User: The target is a VRR-NUC domain-containing protein, possibly just one domain of it. Where does this nanobody sit on it?

Target: MRESVIEKKVTEYAKEQGWLSYKWSSPNSRGVPDRLYFKRCLVVVVEFKATNKKPSKLQKEIHKKLNEQGFLVHVIDSIETGKQLFTR

Starting nanobody: QVQLVESGGALVQPGGSLRLSCAASGFTSRIFDMRWYRQAPGKEREWVAAIATSGGDTTYEDSVKGRFTISRDDARNTVYLQMNSLKPEDTAVYYCAAATGAASPRAKYEEGLDHWGQGTQVTVSS

The predicted pose of the binder on its target:
């Protein structure tokens, strides 16, 4: 399944569950995670991938920088797993 | 029936090493991240390390970087904290926590961590 389909379906579900979401774009830095999700003081950082695909080397470098600042990134490659992330 | 059980806490000399384990059982939902926190007597609980279960990303509190390593056994739903070069300042009860959904991406913060263990005592003393 393509990454864009997974991202769309998971984001639609997250919005139904009350999450505000924006796509993350950084014109001066490539490889940032795909989306941020916000609800009640929580921020969730998600990198979407096609089924069984992994982050690129560039994306992993950015994830490592975020990790150095104390942030985790969720890597999601299925609709089911992505929906579970936003299920209470 | 959901449980997190820590083990491996002990008395060790400064400069020593310990490996803590946290076994998760009874979970019917996916665990998205697991974290270690610690609380010394008279102090507030503080974050130590975190691991995302997807992709294996790890992050550490500054005072433990290079000395502690968090890791995960994919097959056993178990998280470890390898603690090397232990100092008296590392003396604390160490707690494991897990999130079965969205939690704060900033591992320092506890929001969204919905399951906690009972803790295991680590004492670093001469």
């Amino acid at each position: 399944m393509r990454e864009s389909v997974i991202e769309k379906k998971v984001t639609e579900y997250a919005k139904e569950q009350g999450w505000l979401s924006y796509k993350w774009s950084s014109p001066n830095s490539r490889g940032v995670p795909d989306r941020l999700y916000f609800k009640r003081c929580l921020v969730v950082v998600v990198e979407f991938k096609a089924t069984n695909k992994k982050p690129s080397k560039l994306q992993k470098e950015i994830h490592k920088k975020l990790n150095e600042q104390g942030f985790l990134v969720h890597v999601i490659d299925s609709i089911e797993t992505g929906k579970q992330l936003f299920t209470r | 029936q959901v449980q997190l059980v820590e083990s491996g806490g002990a008395l060790v000399q400064p400069g020593g090493s310990l490996r803590l384990s946290c076994a998760a059982s009874g979970f019917t939902s996916r665990i998205f991240d697991m974290r270690w926190y610690r609380q010394a007597p008279g102090k507030e609980r503080e974050w130590v390390a975190a691991i995302a279960t997807s992709g294996g990303d790890t992050t550490y509190e500054d005072s433990v970087k290079g000395r502690f390593t968090i890791s995960r056994d994919d097959a056993r739903n178990t998280v470890y904290l390898q603690m090397n070069s232990l100092k008296p300042e590392d003396t604390a009860v160490y707690y494991c926590a897990a999130a079965t959904g969205a939690a704060s991406p900033r591992a320092k913060y506890e929001e969204g961590l919905d399951h906690w263990g009972q803790g295991t005592q680590v004492t670093v003393s001469s």

Advisor: The site centres on target residues N67 to V75, flanked by the strand around V43 and the helix bearing T81, Q84 and L85. The binder's CDR2 lies along the central stretch, CDR1 meets the helix, and CDR3 makes backbone hydrogen bonds with target G70, L72 and L85. Every structure and binding outcome here is computed, not measured. Each step is compared with the baseline, the best design so far.

User: Does the A102W variant hold on to the target more tightly?

Advisor: Seemingly not; its predicted grip loosens. In CDR3, alanine rests against target W19 and bonds to the L85 backbone. Tryptophan keeps both and reaches target L42 and R88, but binder P105 loses target V45. The larger ring may unsettle the loop.

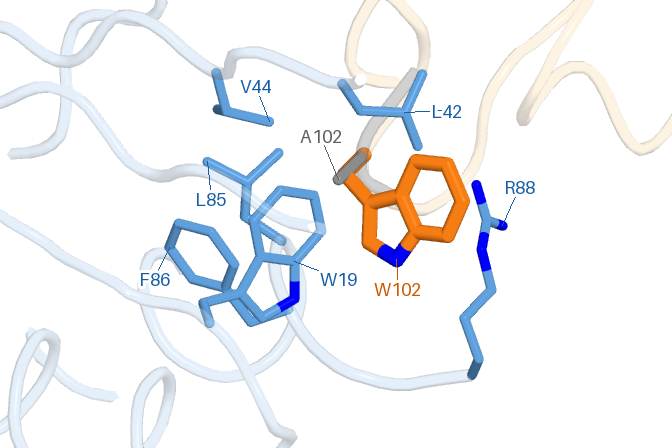
A102W near target W19, L42, L85 and R88, with the old side chain gray, the new one orange and target residues blue. Here and below, any dashes link polar atoms that lie close in one sampled model; the text goes by what most predictions agree on, which may be fewer bonds.

User: Can you tell me whether P105A improves or worsens binding?

Advisor: It improves predicted binding and becomes the baseline. This CDR3 proline touches target V43, V45 and F71. Alanine gives up that packing, keeps the backbone bond with target L72 and adds one with V43. Proline has no backbone NH, so supplying that donor probably explains the gain.

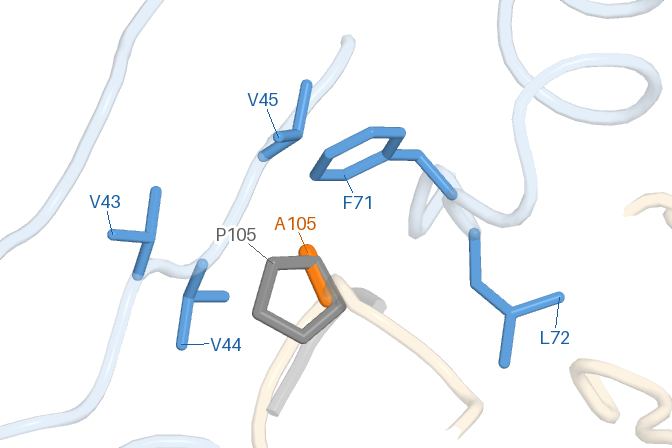
P105A near target V43, V45, F71 and L72.

User: Predict the consequence of D57I for target engagement.

Advisor: Much weaker engagement is expected. The CDR2 aspartate lies against target N67, whereas isoleucine meets V73 instead, and binder A102 loses its packing with target L85. A hydrophobic side chain may be a poor neighbour for the polar asparagine.

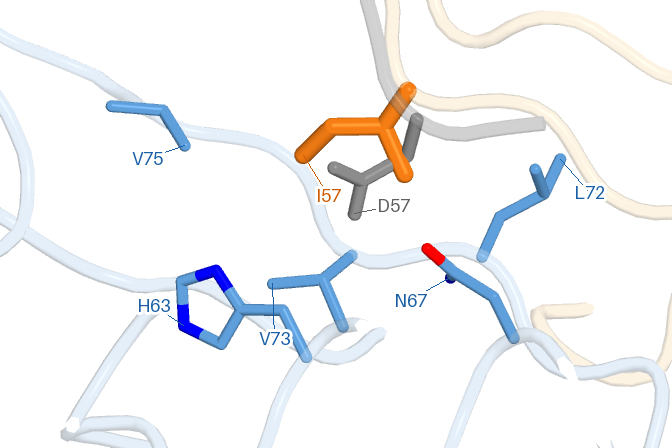
D57I near target H63, N67 and V73.

User: Assess whether S104A with A105F damages binding.

Advisor: It does; predicted binding suffers badly. In CDR3, position 104 only grazes the target either way. F105 leans on target L72 but lacks the backbone bonds with V43 and L72, and binder A50, A102 and R106 lose contacts. Disrupted backbone pairing is a plausible cause, though neither edit is isolated.

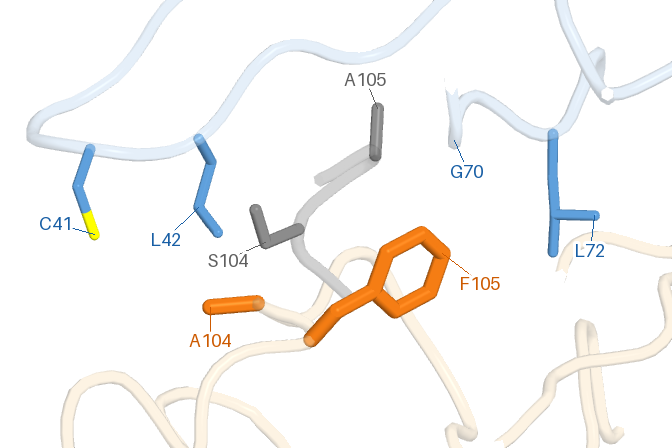
A105F and S104A near target C41, L42, G70 and L72, with the old binder laid onto the new pose.

User: Describe the change in predicted affinity from G112D.

Advisor: Predicted affinity falls sharply. Aspartate keeps this CDR3 position's backbone bond to target R88 and adds contact with L42, so the contacts don't explain the drop. Perhaps the loop needs glycine's flexibility, or a charge sits poorly beside leucine.

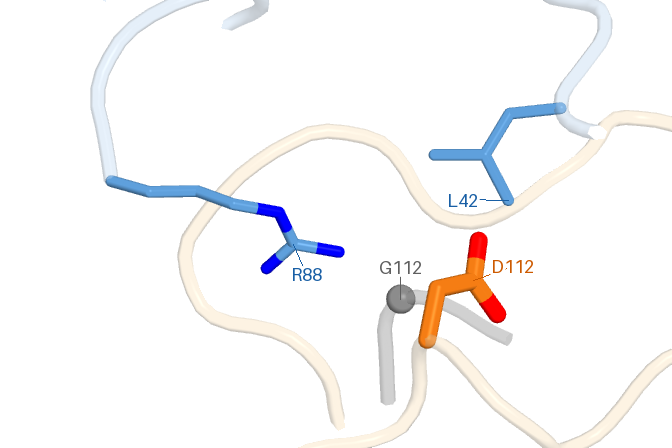
G112D near target L42 and R88.

User: Does the variant with A52R and R106T hold on more tightly?

Advisor: Seemingly not; its modelled grip loosens. In CDR2, A52 hardly reaches the target, while arginine covers target L72 to H74 and hydrogen-bonds to V73 and H74. In CDR3, T106 still touches target F71. However, binder G112 and D114 lose their hydrogen bond and salt bridge to target R88. Either edit could be responsible.

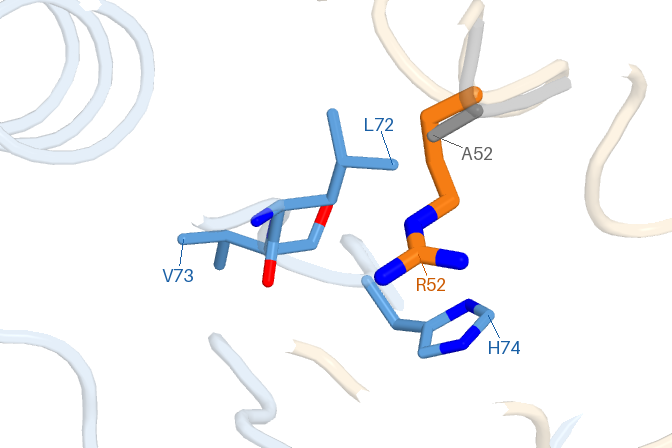
A52R near target L72, V73 and H74.

User: Does D33T with S104F improve or worsen binding?

Advisor: It greatly worsens predicted binding. In the baseline, CDR1's D33 contacts target L72, and CDR3's S104 skims target L42 and V43. The variant cannot be placed reliably on the target, so its contacts are unknown and neither edit can be singled out.

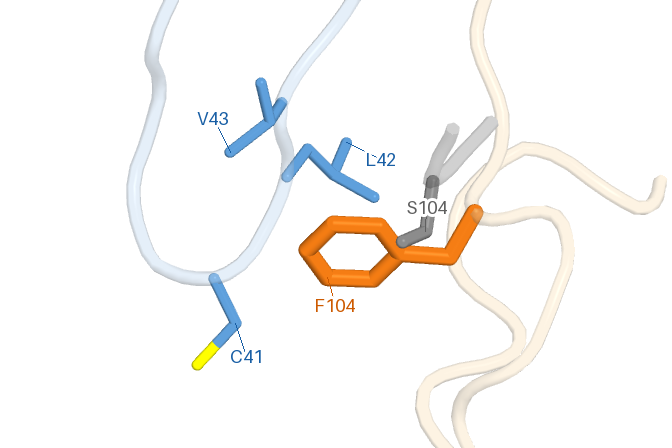
S104F with target C41, L42 and V43.

User: What do you predict T59I does to engagement?

Advisor: Weaker engagement is predicted. The CDR2 threonine sits against target N67, G70 and L72 and hydrogen-bonds to the N67 backbone. Isoleucine keeps the packing and adds target F71, but loses the bond. This spot may prefer a compact side chain with a hydroxyl.

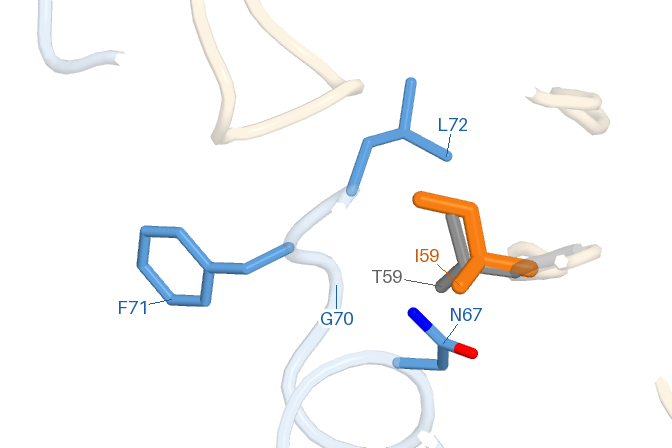
T59I near target N67, G70, F71 and L72.

User: Assess whether A52I with D57S damages binding.

Advisor: It doesn't; predicted binding improves, and both edits join the baseline. I52 fills out against target L72, V73 and H74. S57 hydrogen-bonds to target N67 and the V73 backbone while touching L72. In CDR1, R30 gains bonds to target T81 and Q84, and binder F32 reaches target H74. Hydrophobic filling and a small polar partner both look suitable, but the credit can't be divided.

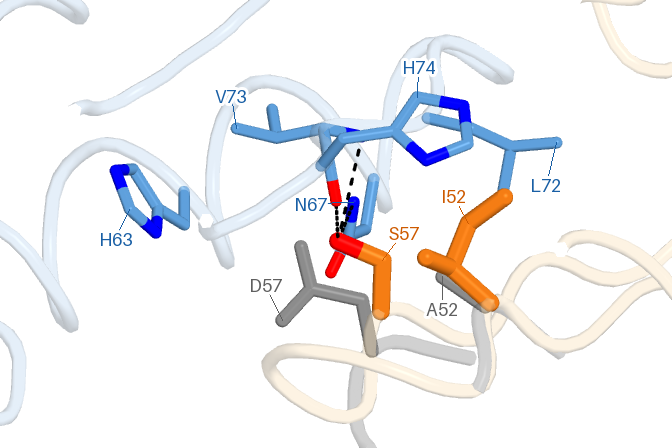
D57S and A52I near target N67, L72, V73 and H74.

User: How does predicted affinity change with R106H?

Advisor: Predicted affinity rises, making this the baseline. Arginine rests on target F71. Histidine keeps that contact, adds target G70 and hydrogen-bonds to the Q69 backbone. Binder E111 also gains target C41, though binder A107 loses target L72. The compact polar ring seems to fit this target loop better.

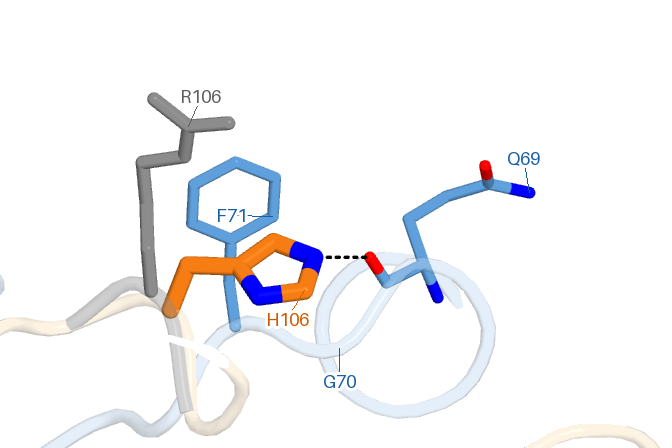
R106H near target Q69, G70 and F71.

User: Does the T59Q variant hold on more tightly?

Advisor: Seemingly not; its predicted grip loosens greatly. Glutamine bonds to the target N67 backbone, which threonine no longer does in this baseline, but leaves target G70 and L72. Binder S57 also loses its contact with target L72 and its bond to V73. The added bond apparently cannot replace threonine's close fit.

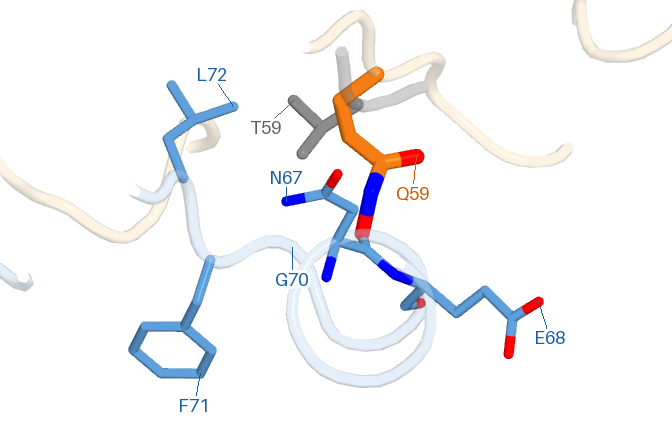
T59Q near target N67, G70 and L72.

User: Can you tell me whether T58Q improves or worsens binding?

Advisor: Neither; the prediction looks neutral, so the baseline stays. This CDR2 threonine only brushes target N67, and glutamine only brushes N67 and L72. The side chain probably contributes little to the interface.

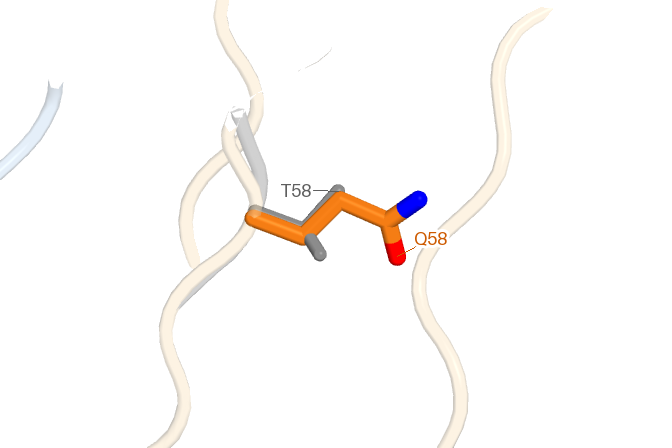
T58Q, with no target residue close enough to be drawn.

User: Predict the consequence of I52Y with S57L.

Advisor: Much weaker engagement is expected. Y52 lies along target L72 to H74 and adds hydrogen bonds to their backbone. L57 meets target H63 and N67 but cannot make serine's side-chain bonds. Binder S54 loses a bond to target V75, and binder T59 leaves target L72. Together, the larger residues may disturb how CDR2 sits.

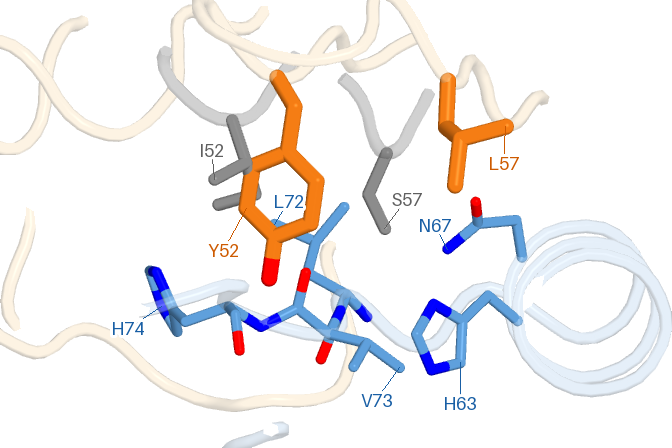
I52Y and S57L near target H63, N67, L72, V73 and H74.

User: Assess whether A105P with Y109H damages binding.

Advisor: It does; modelled binding suffers. Proline touches target V43 but removes the backbone bond to it, and binder F32, S57 and A102 lose some packing. CDR3 position 109 has no consistent target contact either way. The earlier P105A result points toward proline, though Y109H may contribute.

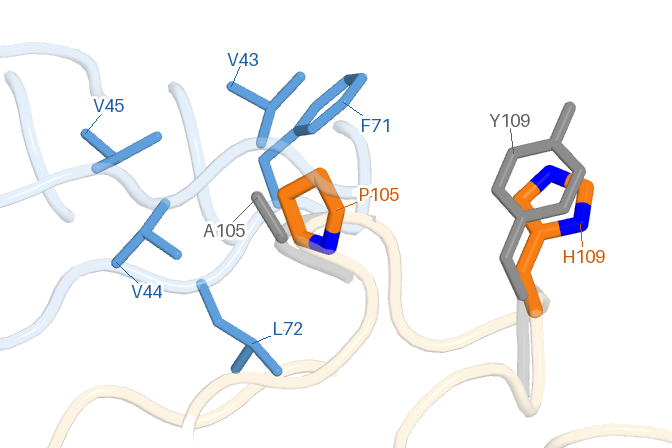
A105P and Y109H, with target V43, F71 and L72.

User: Describe the change in predicted affinity from E111F.

Advisor: Predicted affinity falls steeply. The CDR3 glutamate touches target C41, and phenylalanine extends to L42 as well. Elsewhere, binder R30 loses its bond to target T81, and binder F32 and S57 lose target H74 and L72, respectively. The local gain may come at the expense of the wider fit.

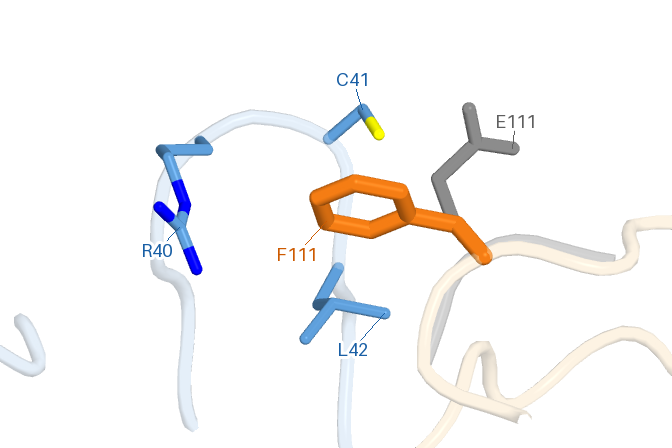
E111F near target R40, C41 and L42.

User: Does the I52V variant hold on more tightly?

Advisor: Seemingly not; its predicted grip stays similar, and the baseline keeps isoleucine. Valine still covers target L72 and H74, although binder R30 loses its bond to target T81 and binder F32 leaves target H74. Either branched hydrophobic side chain appears adequate.

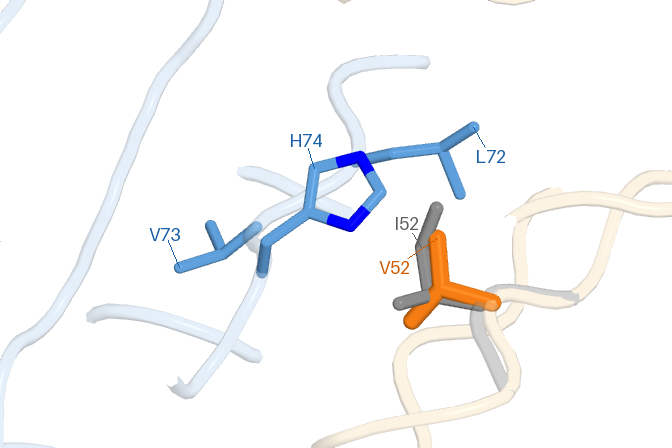
I52V near target L72, V73 and H74.

User: Does S57F improve or worsen binding?

Advisor: It worsens predicted binding. Serine's bonds to target N67 and V73 disappear, and phenylalanine merely skirts target K60 and N67. The ring has no hydroxyl and is probably too large for serine's niche.

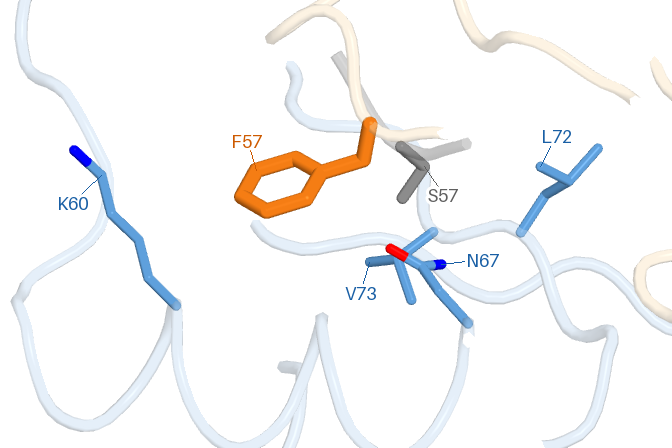
S57F with target K60, N67, L72 and V73.

User: Predict the consequence of S57F with A102S.

Advisor: Much weaker engagement is predicted. F57 again lacks serine's bonds, now touching target V75. S102 keeps target W19 and adds a bond to the L85 backbone, but loses alanine's packing against V44 and L85. Since S57F alone costs less, A102S probably adds harm by putting a hydroxyl in a hydrophobic patch.

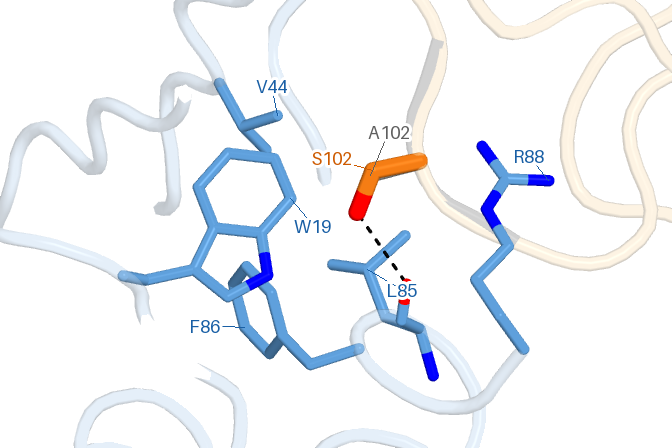
A102S near target W19, V44 and L85.

User: Which design comes out best overall?

Advisor: The one carrying A52I, D57S, P105A and R106H. It is predicted to bind far better than the start, with a confidently modelled interface.

Its sequence: QVQLVESGGALVQPGGSLRLSCAASGFTSRIFDMRWYRQAPGKEREWVAAIITSGGSTTYEDSVKGRFTISRDDARNTVYLQMNSLKPEDTAVYYCAAATGAASAHAKYEEGLDHWGQGTQVTVSS

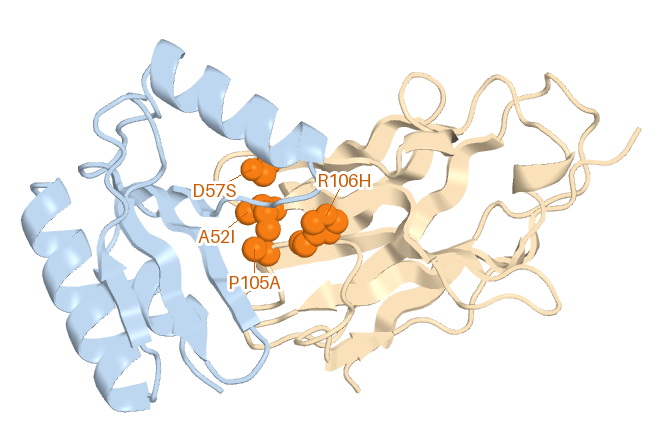
The whole final complex, with the target pale blue, the binder pale orange and side chains that differ from the start as orange spheres.

User: What does this target want from a binder?

Advisor: The predictions favor compact residues that let the binder's loops bond to the target backbone. In CDR3, that means alanine at 105 to pair with target V43 and L72, alanine at 102 against target W19, V44 and L85, and histidine at 106 beside target Q69 to F71.

In CDR2, they favor isoleucine or valine at 52 over target L72 and H74, serine at 57 between target N67 and V73, and threonine at 59. Binder R30, F32 and S54 also carry contacts, though no edit tests them, while binder position 58 tolerates glutamine.

They disfavor large hydrophobic residues at binder position 57, proline at 105, aspartate at 112, and aromatic bulk at 102 or 111. Extra contacts from a bigger side chain often accompany weaker predicted binding, so the fit of the whole interface is the better guide.